Q: The target is a stress-response A/B barrel domain-containing protein from Dikarya: MTIVHIVLFEFKPTVGLATIQDVCSRMLNLRTQCIHPTSQKPYIRASSGGRDNSPEGQQGGFSHGFVVEFENEDDRKYYLEKDPAHLSFVKSLDGIMQRARIVDYEPGVF

The starting binder is a nanobody: QVQLQESGGGLVQAGGSLRLSCTTSGFIFSLYTMSWFRQAPGEEREFVGAITGLGGNTYYADSVKGRFTISRDNAKNTFYLQMNSLKTEDTAVYYCAAGLFTNTEADAYDYWGQGTQVTVSS

The predicted pose of the binder on its target:
Amino acid sequence: MTIVHIVLFEFKPTVGLATIQDVCSRMLNLRTQCIHPTSQKPYIRASSGGRDNSPEGQQGGFSHGFVVEFENEDDRKYYLEKDPAHLSFVKSLDGIMQRARIVDYEPGVF
Amino acid sequence: QVQLQESGGGLVQAGGSLRLSCTTSGFIFSLYTMSWFRQAPGEEREFVGAITGLGGNTYYADSVKGRFTISRDNAKNTFYLQMNSLKTEDTAVYYCAAGLFTNTEADAYDYWGQGTQVTVSS
């Protein structure tokens, strides 16, 4: 069953635009770089993201959001726990990222 | 449900040692930075140190460098603080905290334990 993985980022105040844009590019590139060990093929079903532009003012300090889709829980588990491209990306955020917020759901399950 | 539970606090004489533990559940421990904060009466929570989930990098406040050691056991979902050469100024409630990224500011951390009292007598 499809898993939707939502990630919001807040960057440290000392981080400049060039670094922010690099992080965002690398986050999106995970779709091509995350390869399933069994199939030897990309397994992220969909990925998108962008800078917040909501006029409601409810961002809570988060400036960027991303949506990643997996076909199933096993692919998400591999992504979070084992995938070397994803884990290297996460490791690289230390010193750059202030906070993240993550919400996951199966579409239609309330 | 996320839970963090500290243990190992108590009364110890100056110059002594104490080891705190933090057991965790409800999140993927290996992805989280774990941090110790402490709070003396009438004071704000003070960063003590942290260890990243990935890479195992450690960070310490200047006041504890060389005396305190942070470690983690990902197989047991457990995070530790070894405190040596304790001083009376180390007296505080010690809190275990979890967040995705290292930060010296308490408000950057998502999850907190209830705290364990450490009292250092002279």
């Amino acid at each position: 069953m499809t898993i939707v993985h939502i990630v919001l980022f807040e960057f440290k105040p000392t981080v400049g635009l060039a670094t922010i844009q690099d992080v965002c590019s690398r986050m999106l590139n995970l779709r091509t770089q995350c390869i399933h060990p069994t199939s030897q093929k990309p397994y992220i079903r969909a990925s998108s993201g962008g800078r917040d532009n909501s006029p409601e003012g409810q961002q809570g300090g988060f400036s960027h959001g991303f949506v990643v889709e997996f076909e199933n829980e096993d692919d998400r588990k591999y992504y979070l726990e084992k995938d070397p491209a994803h884990l290297s990306f996460v490791k690289s955020l230390d010193g750059i990222m202030q906070r993240a917020r993550i919400v996951d759901y199966e579409p239609g399950v309330f | 449900q996320v839970q963090l539970q500290e243990s190992g606090g108590g009364l110890v004489q100056a110059g002594g040692s104490l080891r705190l533990s933090c057991t965790t559940s409800g999140f993927i421990f290996s992805l989280y930075t774990m941090s110790w904060f402490r709070q003396a009466p009438g004071e704000e929570r003070e960063f003590v140190g942290a260890i990243t989930g990935l890479g195992g990098n450690t960070y310490y406040a200047d006041s504890v460098k060389g005396r305190f050691t942070i470690s983690r056991d990902n197989a047991k979902n457990t995070f530790y603080l070894q405190m040596n050469s304790l001083k009376t100024e180390d007296t505080a409630v010690y809190y275990c905290a979890a967040g995705l990224f290292t930060n010296t500011e308490a408000d950057a951390y998502d999850y907190w334990g209830q705290g364990t009292q450490v009292t250092v007598s002279s």

Where do they meet?

A: On a helical stretch of the target and its neighbouring strands and loops. Binder Ile28, Leu31 and Leu54 rest on the helical part, Tyr59 hydrogen-bonds to target Asp94, and CDR3 lies against the strands. Numbering is sequential along each chain, not an antibody scheme. All structures and binding effects here are computed, not measured.

Q: What does Tyr59Arg/Phe101Ile do to the binder?

A: Predicted affinity falls. Tyr59 bonds to target Asp94, while Phe101 nestles among target Leu93, Met97, Arg99 and Ala100. Isoleucine may fill that space less well, but the design has no reliable pose, and either replacement could be responsible.

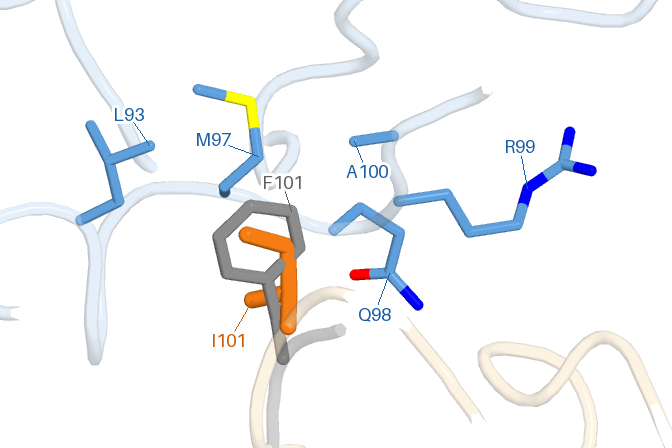
Phe101Ile is shown by target Leu93, Met97 and Ala100, with the old side chain gray, the new one orange and target residues blue. Throughout, dashed lines are the polar contacts of just the one model drawn; the text follows the consensus of the predictions, so the two can differ.

Q: And Gly53Ser, in CDR2?

A: It is expected to hurt badly. Gly53 has no consistent target contact, and the serine design cannot be placed confidently, so contacts offer no explanation. The loop may need glycine's backbone freedom.

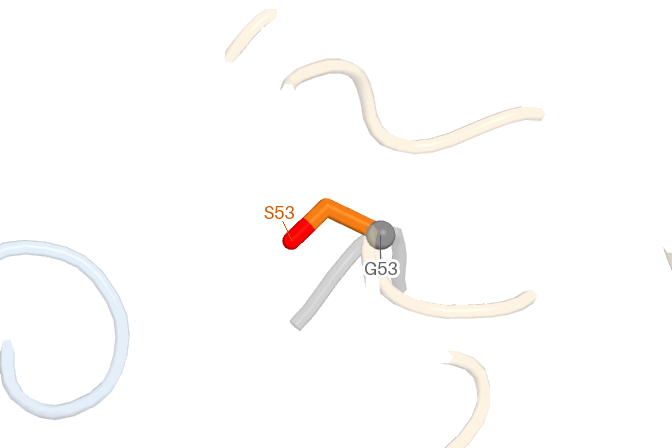
Gly53Ser is overlaid on the earlier pose, with no target residue close enough to draw.

Q: What about Leu31Ile/Phe101His?

A: Predicted affinity falls sharply. Leu31 ordinarily leans on target Leu80, and Phe101 on the patch around target Met97. The new pose is uncertain. Polar histidine may suit that greasy patch poorly, though the CDR1 replacement could also matter.

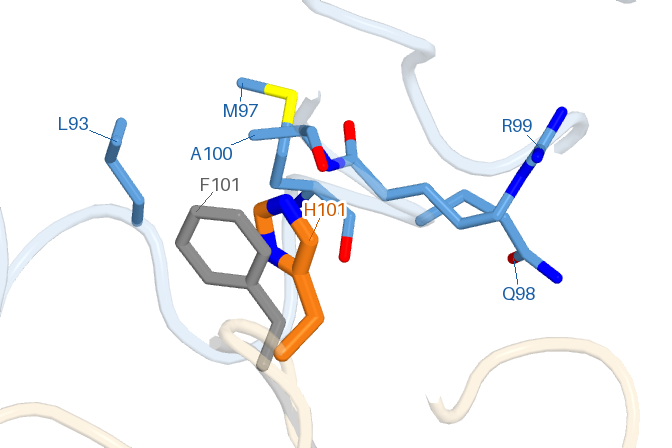
Phe101His is overlaid on the earlier pose beside target Leu93, Met97 and Ala100.

Q: Does Ala108Gly matter?

A: Predicted affinity is essentially unchanged. This CDR3 alanine only grazes target Gln98 and Arg99, and glycine still brushes Arg99, so the methyl group seems dispensable.

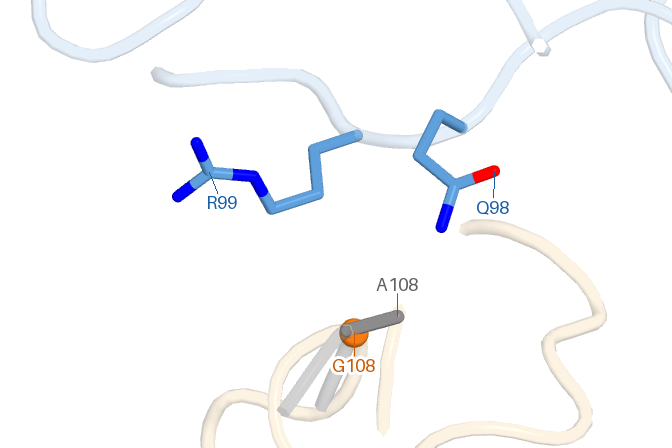
Ala108Gly appears beside target Gln98 and Arg99.

Q: How does Gly55Tyr/Leu100Phe fare?

A: The pair is expected to hurt. Gly55 skims target Lys91, and Leu100 rests against target Ile102. Either new ring might crowd its surroundings, but neither can be located reliably. The starting design remains the incumbent.

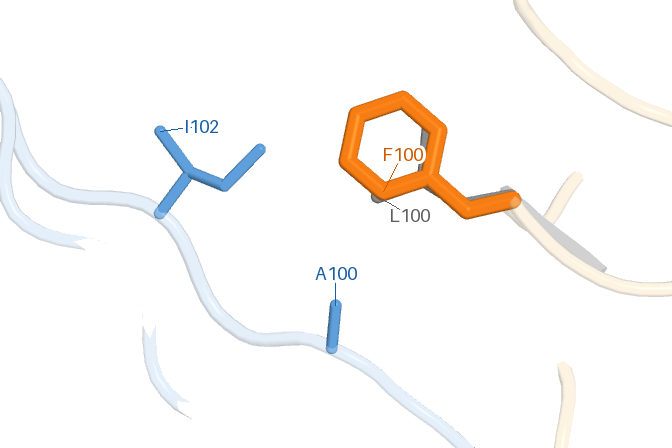
Leu100Phe is overlaid on the earlier pose near target Ala100 and Ile102.

Q: What happens with Asp107Tyr?

A: Predicted affinity rises, and this design becomes the incumbent. The CDR3 aspartate hardly reaches target Arg99, whereas tyrosine lies against target Gln98 and Arg99 and hydrogen-bonds to Glu10 and Gln98. A long ring with a polar tip apparently suits these strands, outweighing the packing lost by binder Leu31 and Leu100.

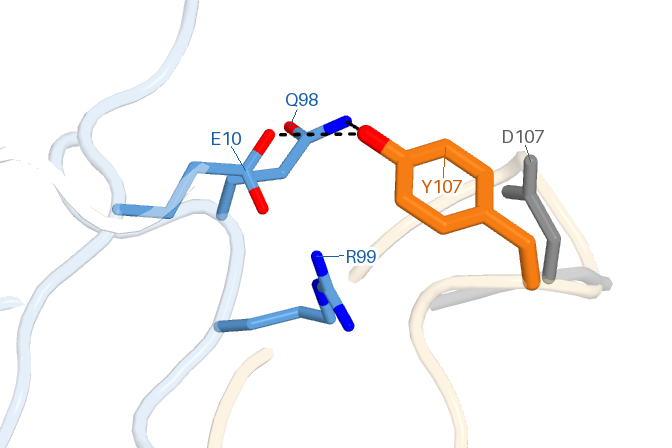
Asp107Tyr is shown with target Glu10, Gln98 and Arg99.

Q: On that background, what does Leu54Ile do?

A: Predicted affinity holds level, so leucine stays. Both isomers sit against target Leu87, Val90 and Lys91, suggesting that this helical patch tolerates either branching pattern.

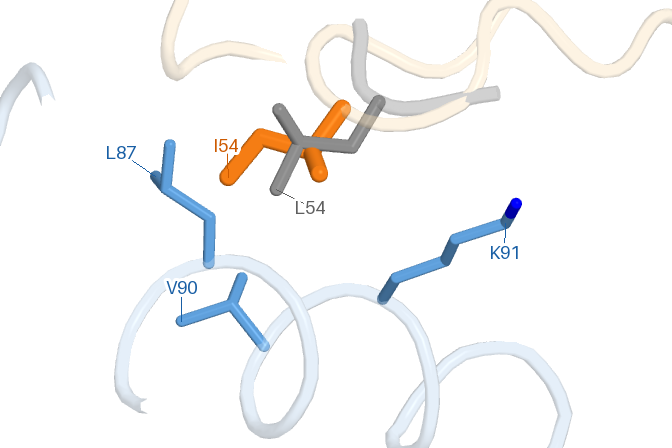
Leu54Ile faces target Leu87, Val90 and Lys91.

Q: And Thr52Leu/Leu54Gly?

A: Together they lower predicted affinity. Leu52 presses on target Asp94, which threonine only brushes, and binder Leu31 regains target Leu80. Glycine, however, gives up Leu54's hold on target Leu87, Val90 and Lys91, probably the larger effect.

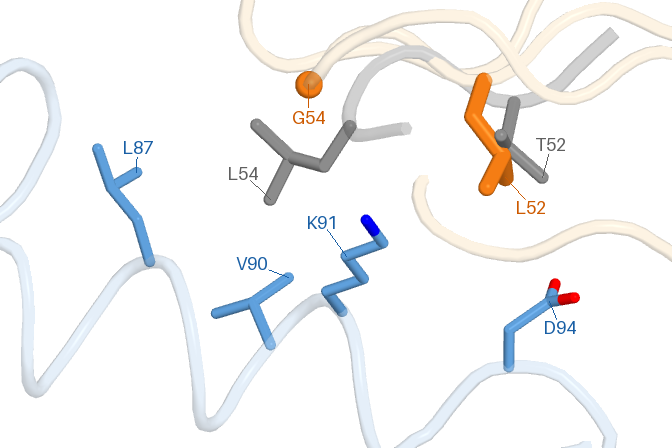
Thr52Leu/Leu54Gly appears with target Leu87, Val90, Lys91 and Asp94.

Q: What comes of Asp110Glu, in CDR3?

A: No real change in affinity is predicted. In the incumbent, Asp110 only skirts target Ala100 and Arg101, and the longer glutamate finds no lasting partner. Aspartate stays.

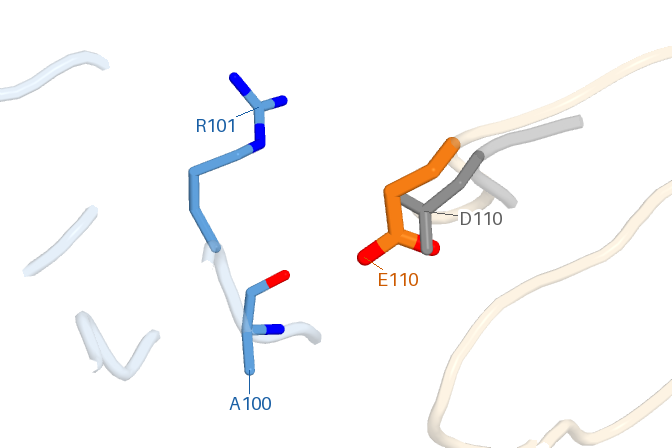
Asp110Glu is shown near target Ala100 and Arg101.

Q: How about Ile28Thr/Thr52Asn?

A: A steep fall in affinity is predicted. Ile28 lies against target Leu80 and Glu81, while Thr52 scarcely meets target Asp94. Making the CDR1 contact smaller and more polar may be costly, but the pose is unresolved and the two effects cannot be separated.

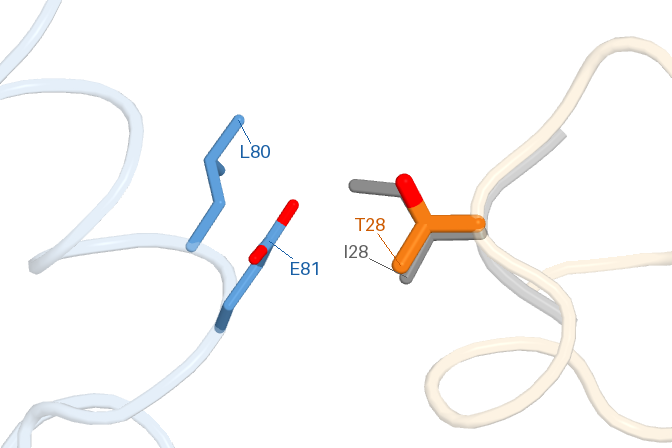
Ile28Thr appears beside target Leu80 and Glu81.

Q: What does a charge do in Asn103Asp?

A: It leaves predicted affinity about the same. Aspartate keeps the hydrogen bond to target Gln98 and adds a salt bridge to target Lys12. Binder Phe101 gains contact with Gln98, but Tyr107 loses its bond there, so the changes may cancel. Asparagine is retained.

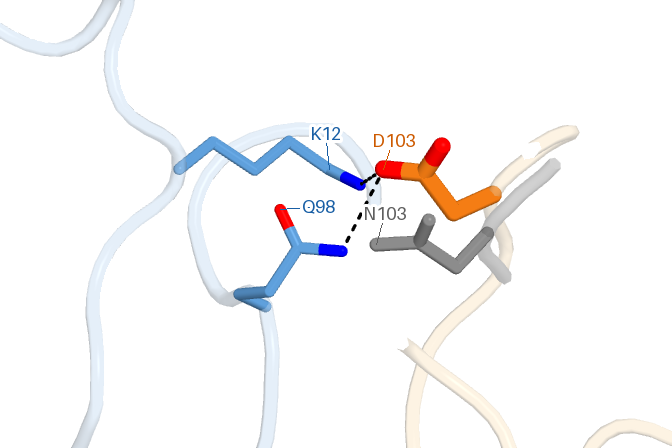
Asn103Asp is drawn with target Lys12 and Gln98.

Q: And Leu54Phe/Tyr107Lys?

A: This is expected to hurt greatly. Phe54 keeps target Leu87 and Val90 but loses Lys91. Lys107 merely grazes target Gln98 and Arg99, without tyrosine's hydrogen bonds. Both losses plausibly contribute, even though binder Leu31 recovers target Leu80.

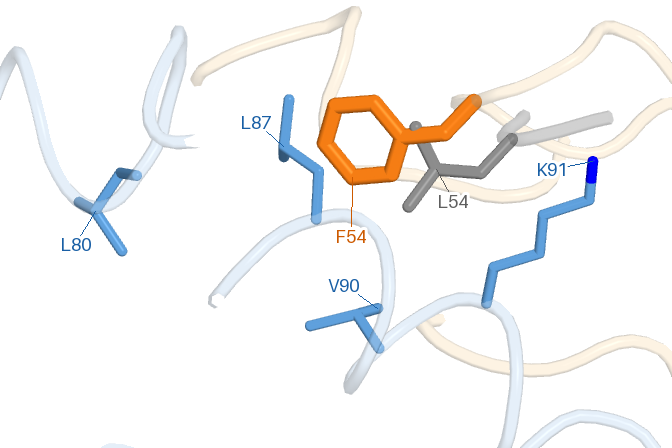
Leu54Phe is shown among target Leu80, Leu87, Val90 and Lys91.

Q: What about Glu105Tyr/Tyr107Arg?

A: Predicted affinity falls far below the incumbent's. Glu105 has only a glancing contact with target Gln98, so removing Tyr107 from target Glu10, Gln98 and Arg99 seems the likelier cause. Arginine might also be repelled by Arg99, though there is no dependable pose to confirm it.

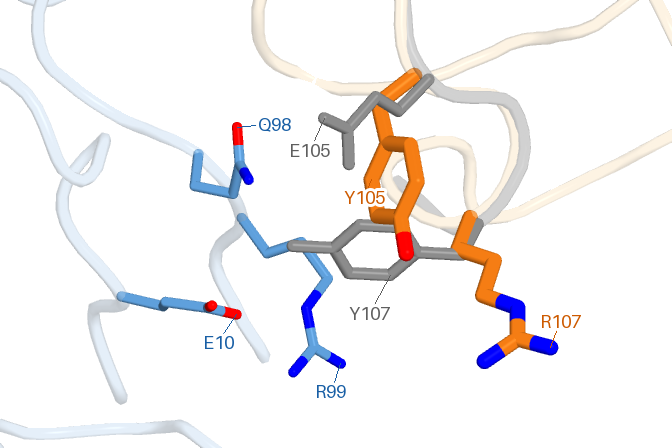
Glu105Tyr/Tyr107Arg appears with target Glu10, Gln98 and Arg99.

Q: How does Thr52Tyr/Leu54Val do?

A: Predicted affinity rises strongly, making this the incumbent. Where threonine hardly reaches target Asp94, Tyr52 lies along target Val90, Lys91 and Asp94 and hydrogen-bonds to the Val90 backbone. Val54 keeps leucine's partners. Around target Asp94, binder Asn57 gains a hydrogen bond and Tyr59 gains packing, while Thr102 loses a bond. Binder Leu31 also returns to target Leu80. The ring plausibly drives the gain, perhaps with valine making room, but neither replacement is seen alone.

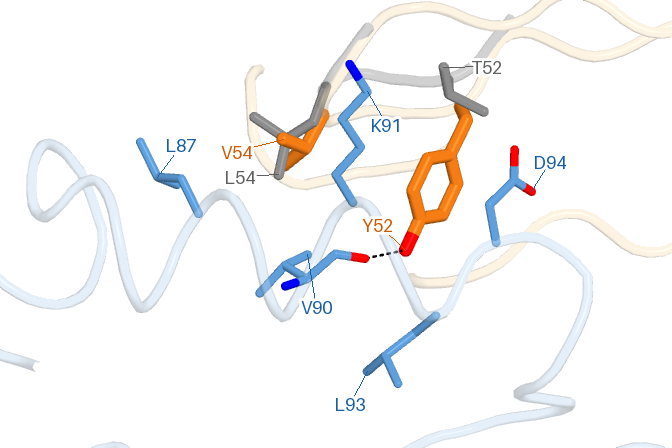
Thr52Tyr/Leu54Val is shown with target Leu87, Val90, Lys91 and Asp94.

Q: What does Val54Trp do from there?

A: It should hurt considerably, according to the prediction. Of valine's target partners Leu87, Val90 and Lys91, tryptophan keeps only Leu87. Binder Ile28 loses target Leu80, and Tyr52 and Asn57 lose contacts with target Asp94, although Thr102 bonds there again. The bulky ring seems to displace its neighbours.

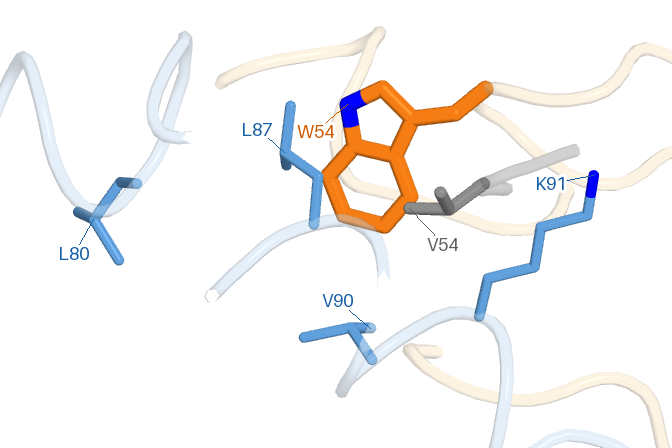
Val54Trp appears with target Leu80, Leu87, Val90 and Lys91.

Q: And Tyr52Pro?

A: Predicted affinity drops steeply. Proline keeps none of tyrosine's contacts with target Val90, Lys91 and Asp94. Binder Asn57 also loses its bond to Asp94, and Phe101 its contact with target Gln98. This fits an important role for the ring, although proline may also distort CDR2.

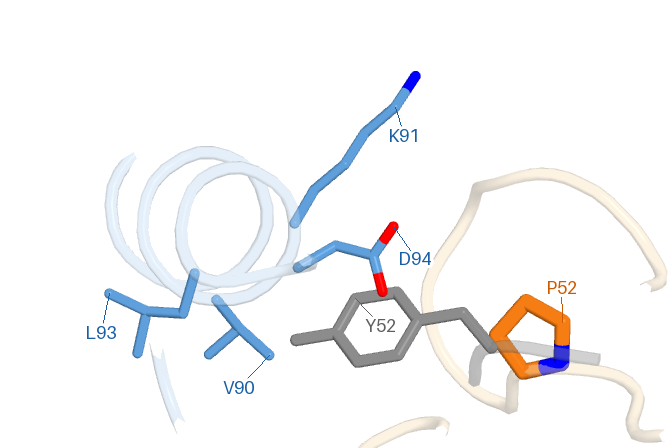
Tyr52Pro is drawn beside target Val90, Lys91, Leu93 and Asp94.

Q: Which design comes out best overall?

A: The one carrying Thr52Tyr/Leu54Val/Asp107Tyr, with a confidently modelled interface and predicted affinity far above the start: QVQLQESGGGLVQAGGSLRLSCTTSGFIFSLYTMSWFRQAPGEEREFVGAIYGVGGNTYYADSVKGRFTISRDNAKNTFYLQMNSLKTEDTAVYYCAAGLFTNTEAYAYDYWGQGTQVTVSS

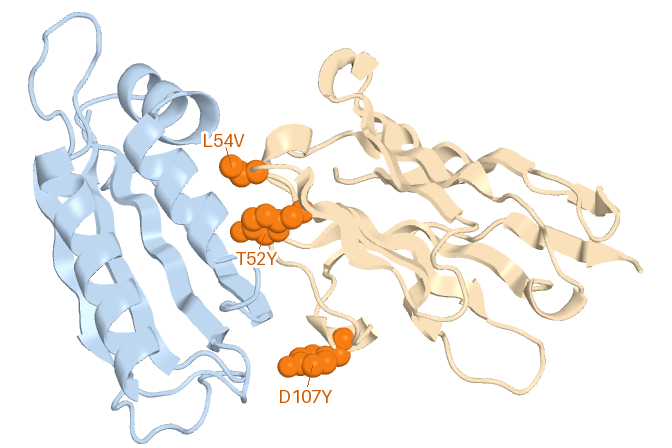
The final complex shows the target in pale blue and the binder in pale orange, with Thr52Tyr/Leu54Val/Asp107Tyr as orange spheres.

Q: So what does this target want from a binder?

A: The predictions favor tyrosines that both pack and hydrogen-bond: at binder position 52 against target Val90, Lys91 and Asp94, and at 107 against target Glu10, Gln98 and Arg99. At 54 they favor a modest aliphatic side chain on target Leu87, Val90 and Lys91, with valine the one seen to work beside Tyr52.

The favored binder also keeps hydrophobic Ile28 and Leu31 on target Leu80, and Leu100 and Phe101 around target Ala100. On the polar side, binder Asn57 and Tyr59 bond to target Asp94, Thr102 to target Lys12 and Asn103 to target Gln98, while Asp110 forms a salt bridge with target Arg101.

The predictions argue against proline at 52, serine at 53 and tryptophan at 54. Less certainly, because they appear only in pairs, they also disfavor glycine or phenylalanine at 54, a positive charge at 107, and isoleucine or histidine in place of Phe101.